The target is a C-type lysozyme inhibitor domain-containing protein.

Target sequence: MKQLFTVALVLLAGSASAATEGINFKYQKHYTCSWLFTSPPSQAPDLYTAVNPNSGAMTLQRPGAQVYYAKKVTEDIWEEINPTPGQDAEDIRVRSDGVLDTYQGNTKISECIEVE

Starting nanobody binder, numbered sequentially along its chain: EVQLLESGGGLVQPGGSLRLSCAASGFRLRYYVMSWVRQAPGKGPEWVSGIIGGTGRTYYARSVKGRFTISRDNSKNTLYLQMNSLRAEDTAVYYCARAAPGYYDSDNGYYFEYRGQGTLVTVSS

Backbone model:
Amino acid sequence: MKQLFTVALVLLAGSASAATEGINFKYQKHYTCSWLFTSPPSQAPDLYTAVNPNSGAMTLQRPGAQVYYAKKVTEDIWEEINPTPGQDAEDIRVRSDGVLDTYQGNTKISECIEVE
Amino acid sequence: EVQLLESGGGLVQPGGSLRLSCAASGFRLRYYVMSWVRQAPGKGPEWVSGIIGGTGRTYYARSVKGRFTISRDNSKNTLYLQMNSLRAEDTAVYYCARAAPGYYDSDNGYYFEYRGQGTLVTVSS
């Protein structure tokens, strides 16, 4: 539990501007998310994504944090490019039912559902 | 605009059961982590149980695991707590609460941005 505290702090500290709903790219999908590493469970910041159709790469951002990127590894899995030093890379997995899961190492850290 | 309305509390004997309901308006439960929190007279708030509205994943405090069941019906925008095998120490006002997004500090507990007025559960002989 305490080992994931740093992830939340990085997200909060990364924003110089709360602007906008603060999304600095043209997104395709918007998700509401839950942190799974906490007890009790907690609401995570929303996640906005887009997939480049040519490269398959994913652009991601949570409001109040910096944009980040993931390279496609398989049809349903992306791996974070240039992860935060001292943390495992984030893996992004999209399930067949549309739920987006995020992992650090072998630990699922969030699950997200698309806002209709 | 966000409103949470708890109901179903009452007086019950030890070993008995109650089912609490929480009608939500102004937002869709489907998109939020929801919790039941209780406050006994003279004590601070205690987290009881939580559910991820979208996926239905559930969580319980050790003191209630096996006796209480959290659930929700997204079509009715309503959260539930089935309480079985009630004990005197379960006496409290029970609130449903919507978790604030973002930061969580495991040493200091959870931050809830909305809760209802609560429903009183009294477990007494």

All structures and outcomes here are computed predictions, with no laboratory measurement behind them.

## Design 1

Problem: With the replacements D105G and Y110N in CDR3, is the binder predicted to hold the target more firmly?

Solution: Yes, more firmly. D105 packs against target F5, whereas glycine makes no lasting contact. Y110 touches target loop residues P40 and S42, and asparagine keeps only P40. These losses do not explain the gain. This design becomes the baseline, the best so far, on which further replacements are made.

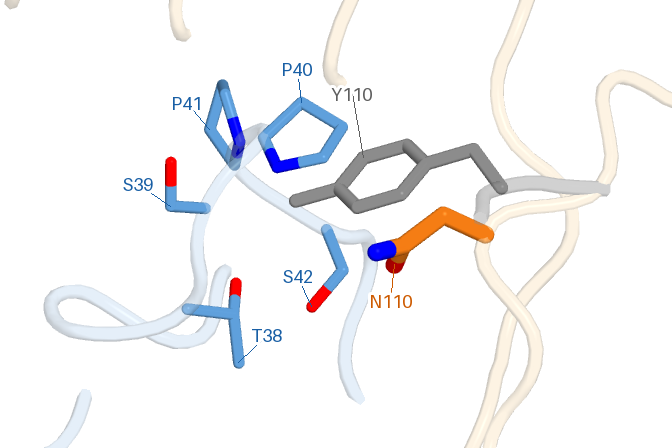
Y110N near target T38 through S42, with the old side chain gray, the new one orange and target residues blue. Throughout, dashed lines are the polar contacts of just the one model drawn; the text counts only contacts that most of the models share.

## Design 2

Problem: Briefly, what do I52M and N110R do to predicted binding?

Solution: They impair it. In CDR2, methionine keeps isoleucine's contact with target S34 and adds L36 and P41. However, R110 loses target P40, the pose shifts, and binder R30 leaves target I113. The losses may outweigh the added packing. The baseline stays.

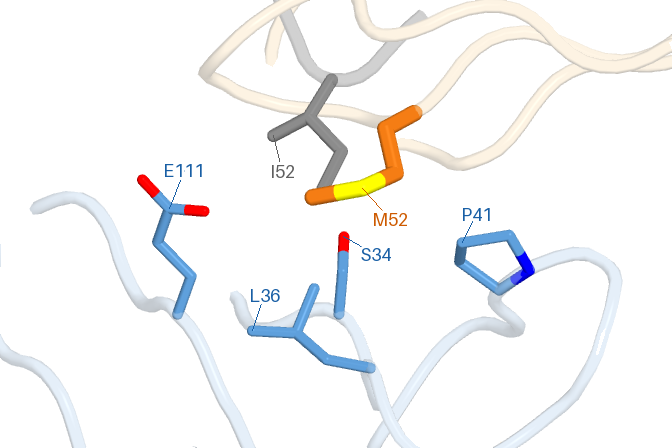
I52M beside target S34, L36, P41 and E111.

## Design 3

Problem: Would V33M and A99H make the modelled binding worse or better?

Solution: Worse. In CDR1, M33 meets target P41 and S42 and keeps a backbone hydrogen bond to Q43, just as valine does. In CDR3, H99 only grazes target Q43, like alanine. Larger side chains may fit less comfortably here, but the contacts show no clear cause. Neither replacement is kept.

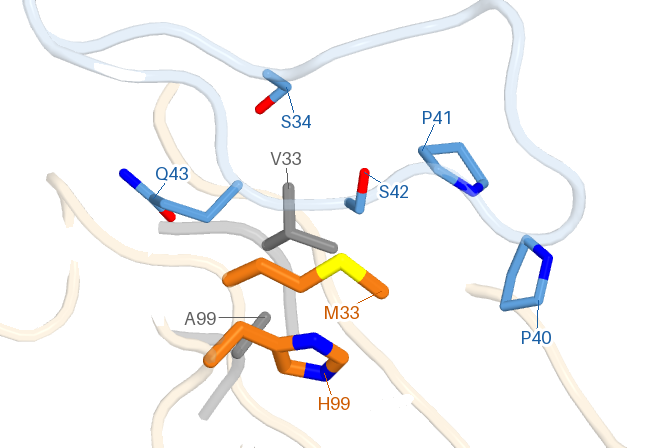
V33M and A99H beside target S34 and P40 through Q43.

## Design 4

Problem: Could N108D, N110Y and F112Y give the binder a tighter predicted hold?

Solution: Yes, a tighter hold. In a shifted pose, Y110 trades target P40 for W35, F37, T38 and S42, a partly aromatic surface that plausibly suits its ring. Unlike the unengaged F112, Y112 rests against target V7 and hydrogen-bonds to the P41 backbone, a bond phenylalanine's side chain cannot make. Position 108 has no stable partner either way. Binder R30 also gains a salt bridge with target E116. All three replacements enter the baseline.

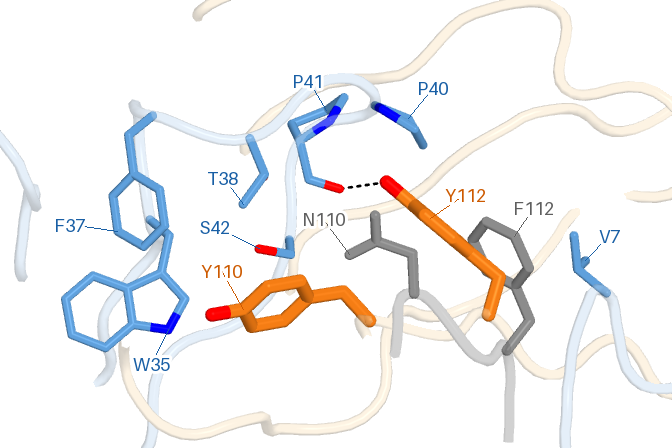
N110Y and F112Y near target V7, W35, F37 and P41, with the old binder laid onto the new pose.

## Design 5

Problem: Are R30Y and Y104V expected to leave binding any different from the baseline?

Solution: Yes, much weaker. In CDR1, Y30 still touches target I113 but lacks the charge to pair with E116. In CDR3, V104 keeps target W35 and F37 but loses tyrosine's packing and hydrogen bond with target Q104. The pose moves, and binder Y31 loses its bond to the target E116 backbone. These polar losses may together explain the drop. The baseline stands.

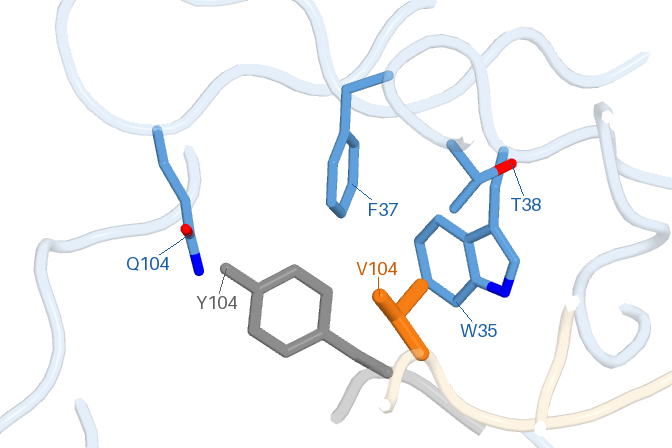
Y104V beside target W35, F37, T38 and Q104.

## Design 6

Problem: Would R28P and Y112D disrupt predicted binding?

Solution: Yes, severely. The binder can no longer be placed reliably, so its new contacts are unknown. In the baseline, R28 only brushes target E116, while Y112 engages target V7 and P41. Aspartate may be unwelcome beside nonpolar valine, and proline may distort CDR1. Both are discarded.

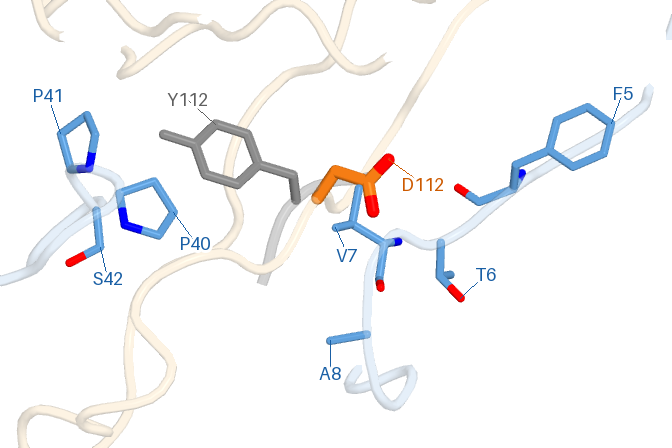
Y112D laid onto the earlier pose, near target F5 through A8 and P40 through S42.

## Design 7

Problem: If the binder carried Y31G and T55K, would its computed hold be firmer?

Solution: No, far less firm, and no dependable pose emerges. In the baseline, Y31 of CDR1 lies against target T32, I113 and V115 and hydrogen-bonds to the E116 backbone. Glycine has no side chain to do this, a likely cost. T55 of CDR2 touches target E111, and the effect of lysine there cannot be separated. The baseline is unchanged.

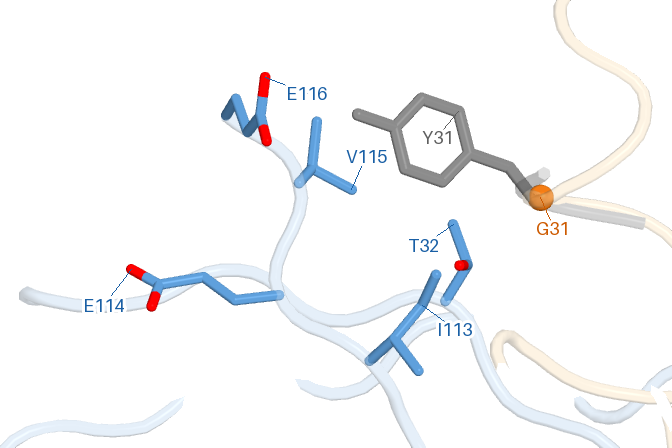
Y31G laid onto the earlier pose, near target T32 and I113 through E116.

## Design 8

Problem: In short, how do D107G and E113D affect modelled binding?

Solution: They improve it. Binder position 107 has no consistent contact before or after, and position 113 goes from skimming target L12 to skimming L12 through G14. The benefit may be indirect, through a rearranged CDR3: the pose shifts, and binder Y103, Y104 and Y110 gain target R62, S42 and P40, respectively. The binder's R30 salt bridge disappears, so it seems dispensable. Both replacements carry forward.

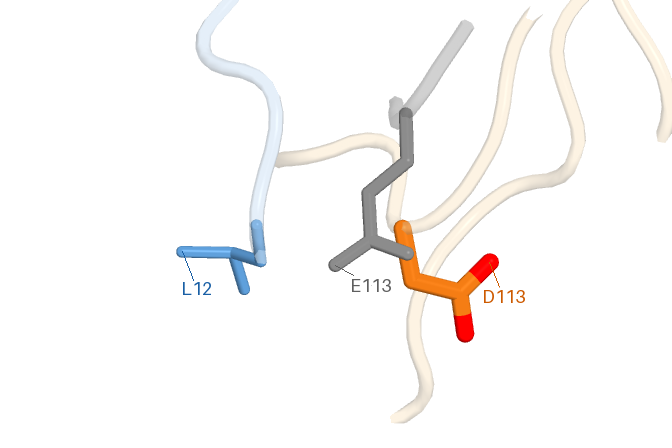
E113D near target L12, with the old binder laid onto the new pose.

## Design 9

Problem: Hypothetically, would Y31K and D108N make predicted binding worse or better?

Solution: Much worse. K31 retains its packing and backbone bond with target T32 but loses I113, V115 and the bonds to Q43 and E116. Binder position 108 remains unengaged. Lysine's flexible, charged chain is probably a poor substitute for a broad ring on this nonpolar patch, although the replacements are not tested separately. Neither is kept.

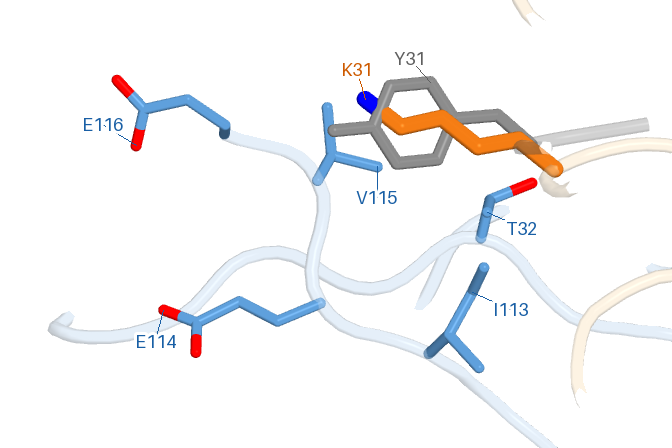
Y31K beside target T32 and I113 through E116.

## Design 10

Problem: Could Y103M and G105Y tighten the modelled hold?

Solution: No, it is far looser. Y103 sits against target P45 and R62 and hydrogen-bonds to the P63 backbone. Methionine, with neither ring nor hydroxyl, keeps only P45. Y105 packs against target T38, which glycine hardly reaches, but the pose shifts and binder Y112 loses a backbone bond with target L12. The new packing apparently fails to compensate, and the baseline stays.

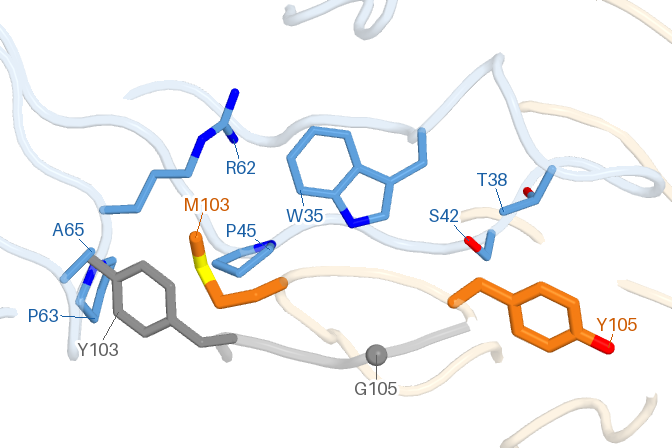
Y103M and G105Y near target T38, P45, R62 and P63.

## Design 11

Problem: Would A100Y, G102S and D113K change predicted binding relative to the baseline?

Solution: Yes, it is much weaker. The G102 backbone hydrogen-bonds to target W35 and Q43, and serine loses both bonds as the pose changes. Y100 and K113 lose their predecessors' faint contacts. Glycine may permit a close approach or backbone shape that serine hinders, though bulk at 100 or charge reversal at 113 could also matter. All three are dropped.

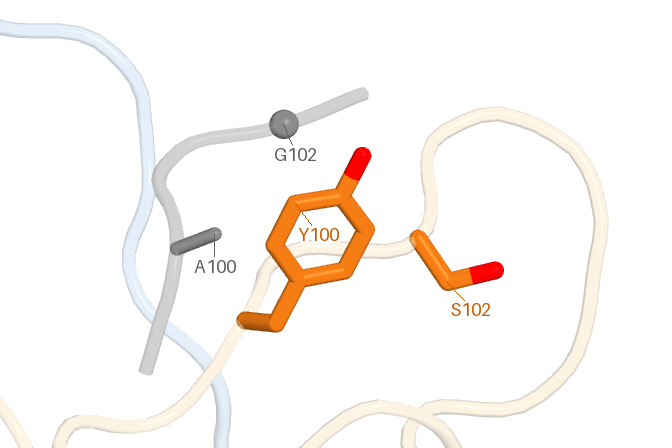
G102S and A100Y, with the old binder laid onto the new pose and no target residue close enough to draw.

## Design 12

Problem: Are Y110N, Y111N and D113E expected to disrupt binding?

Solution: Yes, predicted binding suffers. Y110 meets target P40 and S42 and bonds to the P41 backbone, while Y111 lies against target V10 and L12. In the altered pose, neither asparagine keeps a contact, and E113 loses aspartate's light touch. Removing both rings together may cost too much packing. The baseline remains.

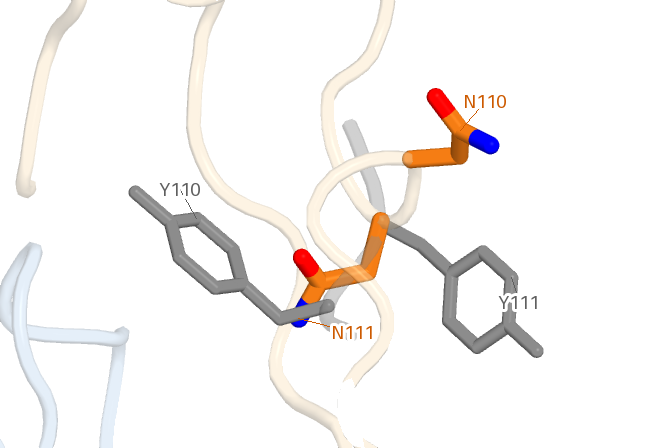
Y110N and Y111N, with the old binder laid onto the new pose and no target residue within drawing range.

## Design 13

Problem: Given Y31D and Y114N, would the binder be predicted to grip more firmly?

Solution: No, far less firmly, and its placement becomes uncertain. The replacements remove the Y31 ring that covers target T32, I113 and V115, and the Y114 ring that touches target G14. Designs with glycine, lysine or aspartate at binder position 31 all fall sharply, suggesting that tyrosine matters, though each carries another change. Neither replacement is retained.

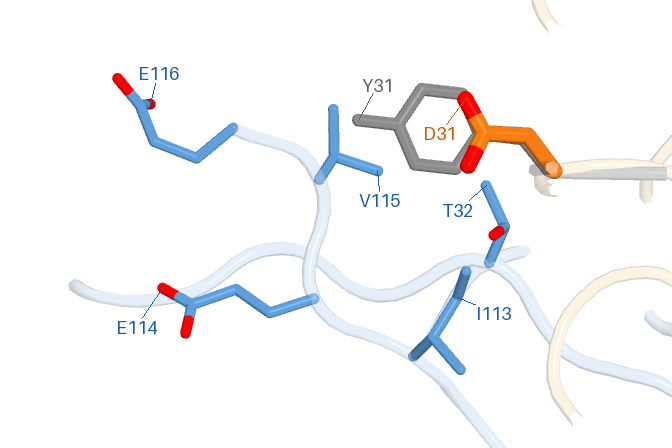
Y31D laid onto the earlier pose, near target T32 and I113 through E116.

## Design 14

Problem: Briefly, what is the computed effect of G105M, Y110S and D113L on binding?

Solution: They impair it greatly. The pose shifts, and none of the new residues holds a contact. Positions 105 and 113 have only glancing contacts to lose, but Y110S gives up target P40, P41 and S42. Serine may be too short to reach that loop, and the hydrophobic additions may reshape CDR3. The baseline stands.

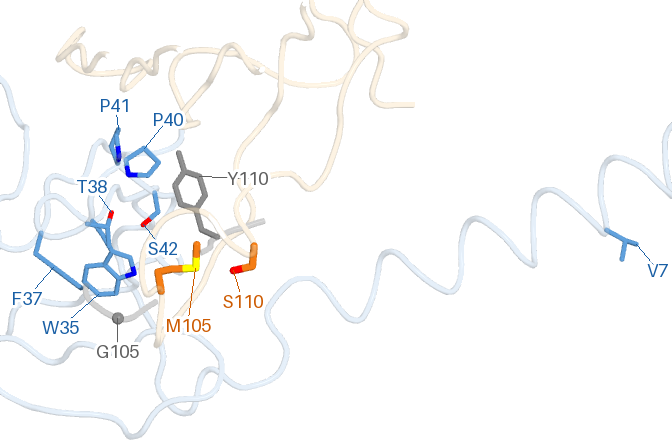
Y110S and G105M near target W35, F37, T38 and P40 through S42.

## Design 15

Problem: Would Y111N and Y114H make this a worse or a better binder in the prediction?

Solution: Better. N111 gives up target V10 and L12, H114 gives up target G14, and binder Y112 loses its backbone bonds to target V10 and L12. In the shifted pose, binder S106 gains a backbone bond with target S39, while V33 and A99 gain packing against target S34 and Q43, respectively. The benefit may come from this resettling, since the replaced positions only lose contacts. Both replacements join the baseline.

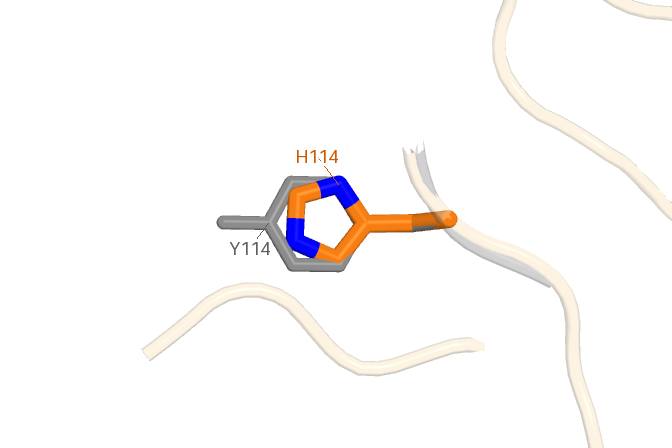
Y114H, with the old binder laid onto the new pose and no target residue near enough to draw.

## Design 16

Problem: Could G54I and G109L give a tighter computed hold?

Solution: No, a much looser one. In CDR2, G54 scarcely reaches target I113, whereas isoleucine presses against target C33, C112 and I113. Yet neighbouring binder residues I52 and T55 lose their packing with target S34 and E111. L109, like glycine, only skims the target loop. Added bulk may displace useful neighbours. Neither replacement is kept.

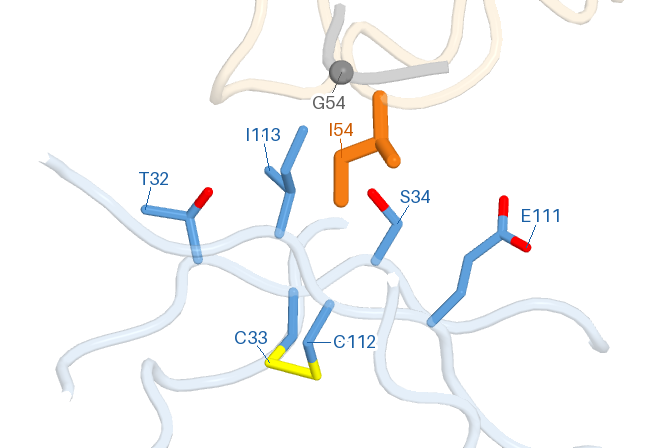
G54I beside target T32 through S34 and E111 through I113.

## What the predictions favor

Design 15 is the best overall and is predicted to bind far better than the start. It carries D105G, D107G, N108D, Y111N, F112Y, E113D and Y114H, all in CDR3.

Final sequence: EVQLLESGGGLVQPGGSLRLSCAASGFRLRYYVMSWVRQAPGKGPEWVSGIIGGTGRTYYARSVKGRFTISRDNSKNTLYLQMNSLRAEDTAVYYCARAAPGYYGSGDGYNYDHRGQGTLVTVSS

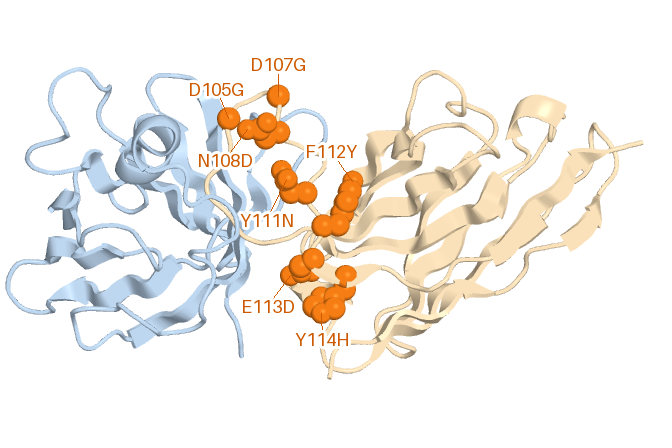
The final complex, with the target pale blue, the binder pale orange and side chains that differ from the start as orange spheres.

The predictions favor a binder that grips the target's W35 to P45 stretch and the nearby patch of T32, I113 and V115. On the binder, they favor tyrosine at 31 to cover that patch, glycine at 102 for backbone bonds to target W35 and Q43, and tyrosine at 103 to reach target P45, R62 and P63. Tyrosines at 104 and 110 pack against target S42 and P40, although one improved design has asparagine at 110. Compact V33, I52 and T55 support the interface around target S34 and E111.

The predictions disfavor designs that strip the rings from binder positions 31, 103, 104 or 112, or add bulk at 33, 54, 99, 100, 102 or 109. Because every design combines replacements, these preferences remain inferences. Extra contacts at one position are a poor guide when they come at the cost of contacts elsewhere.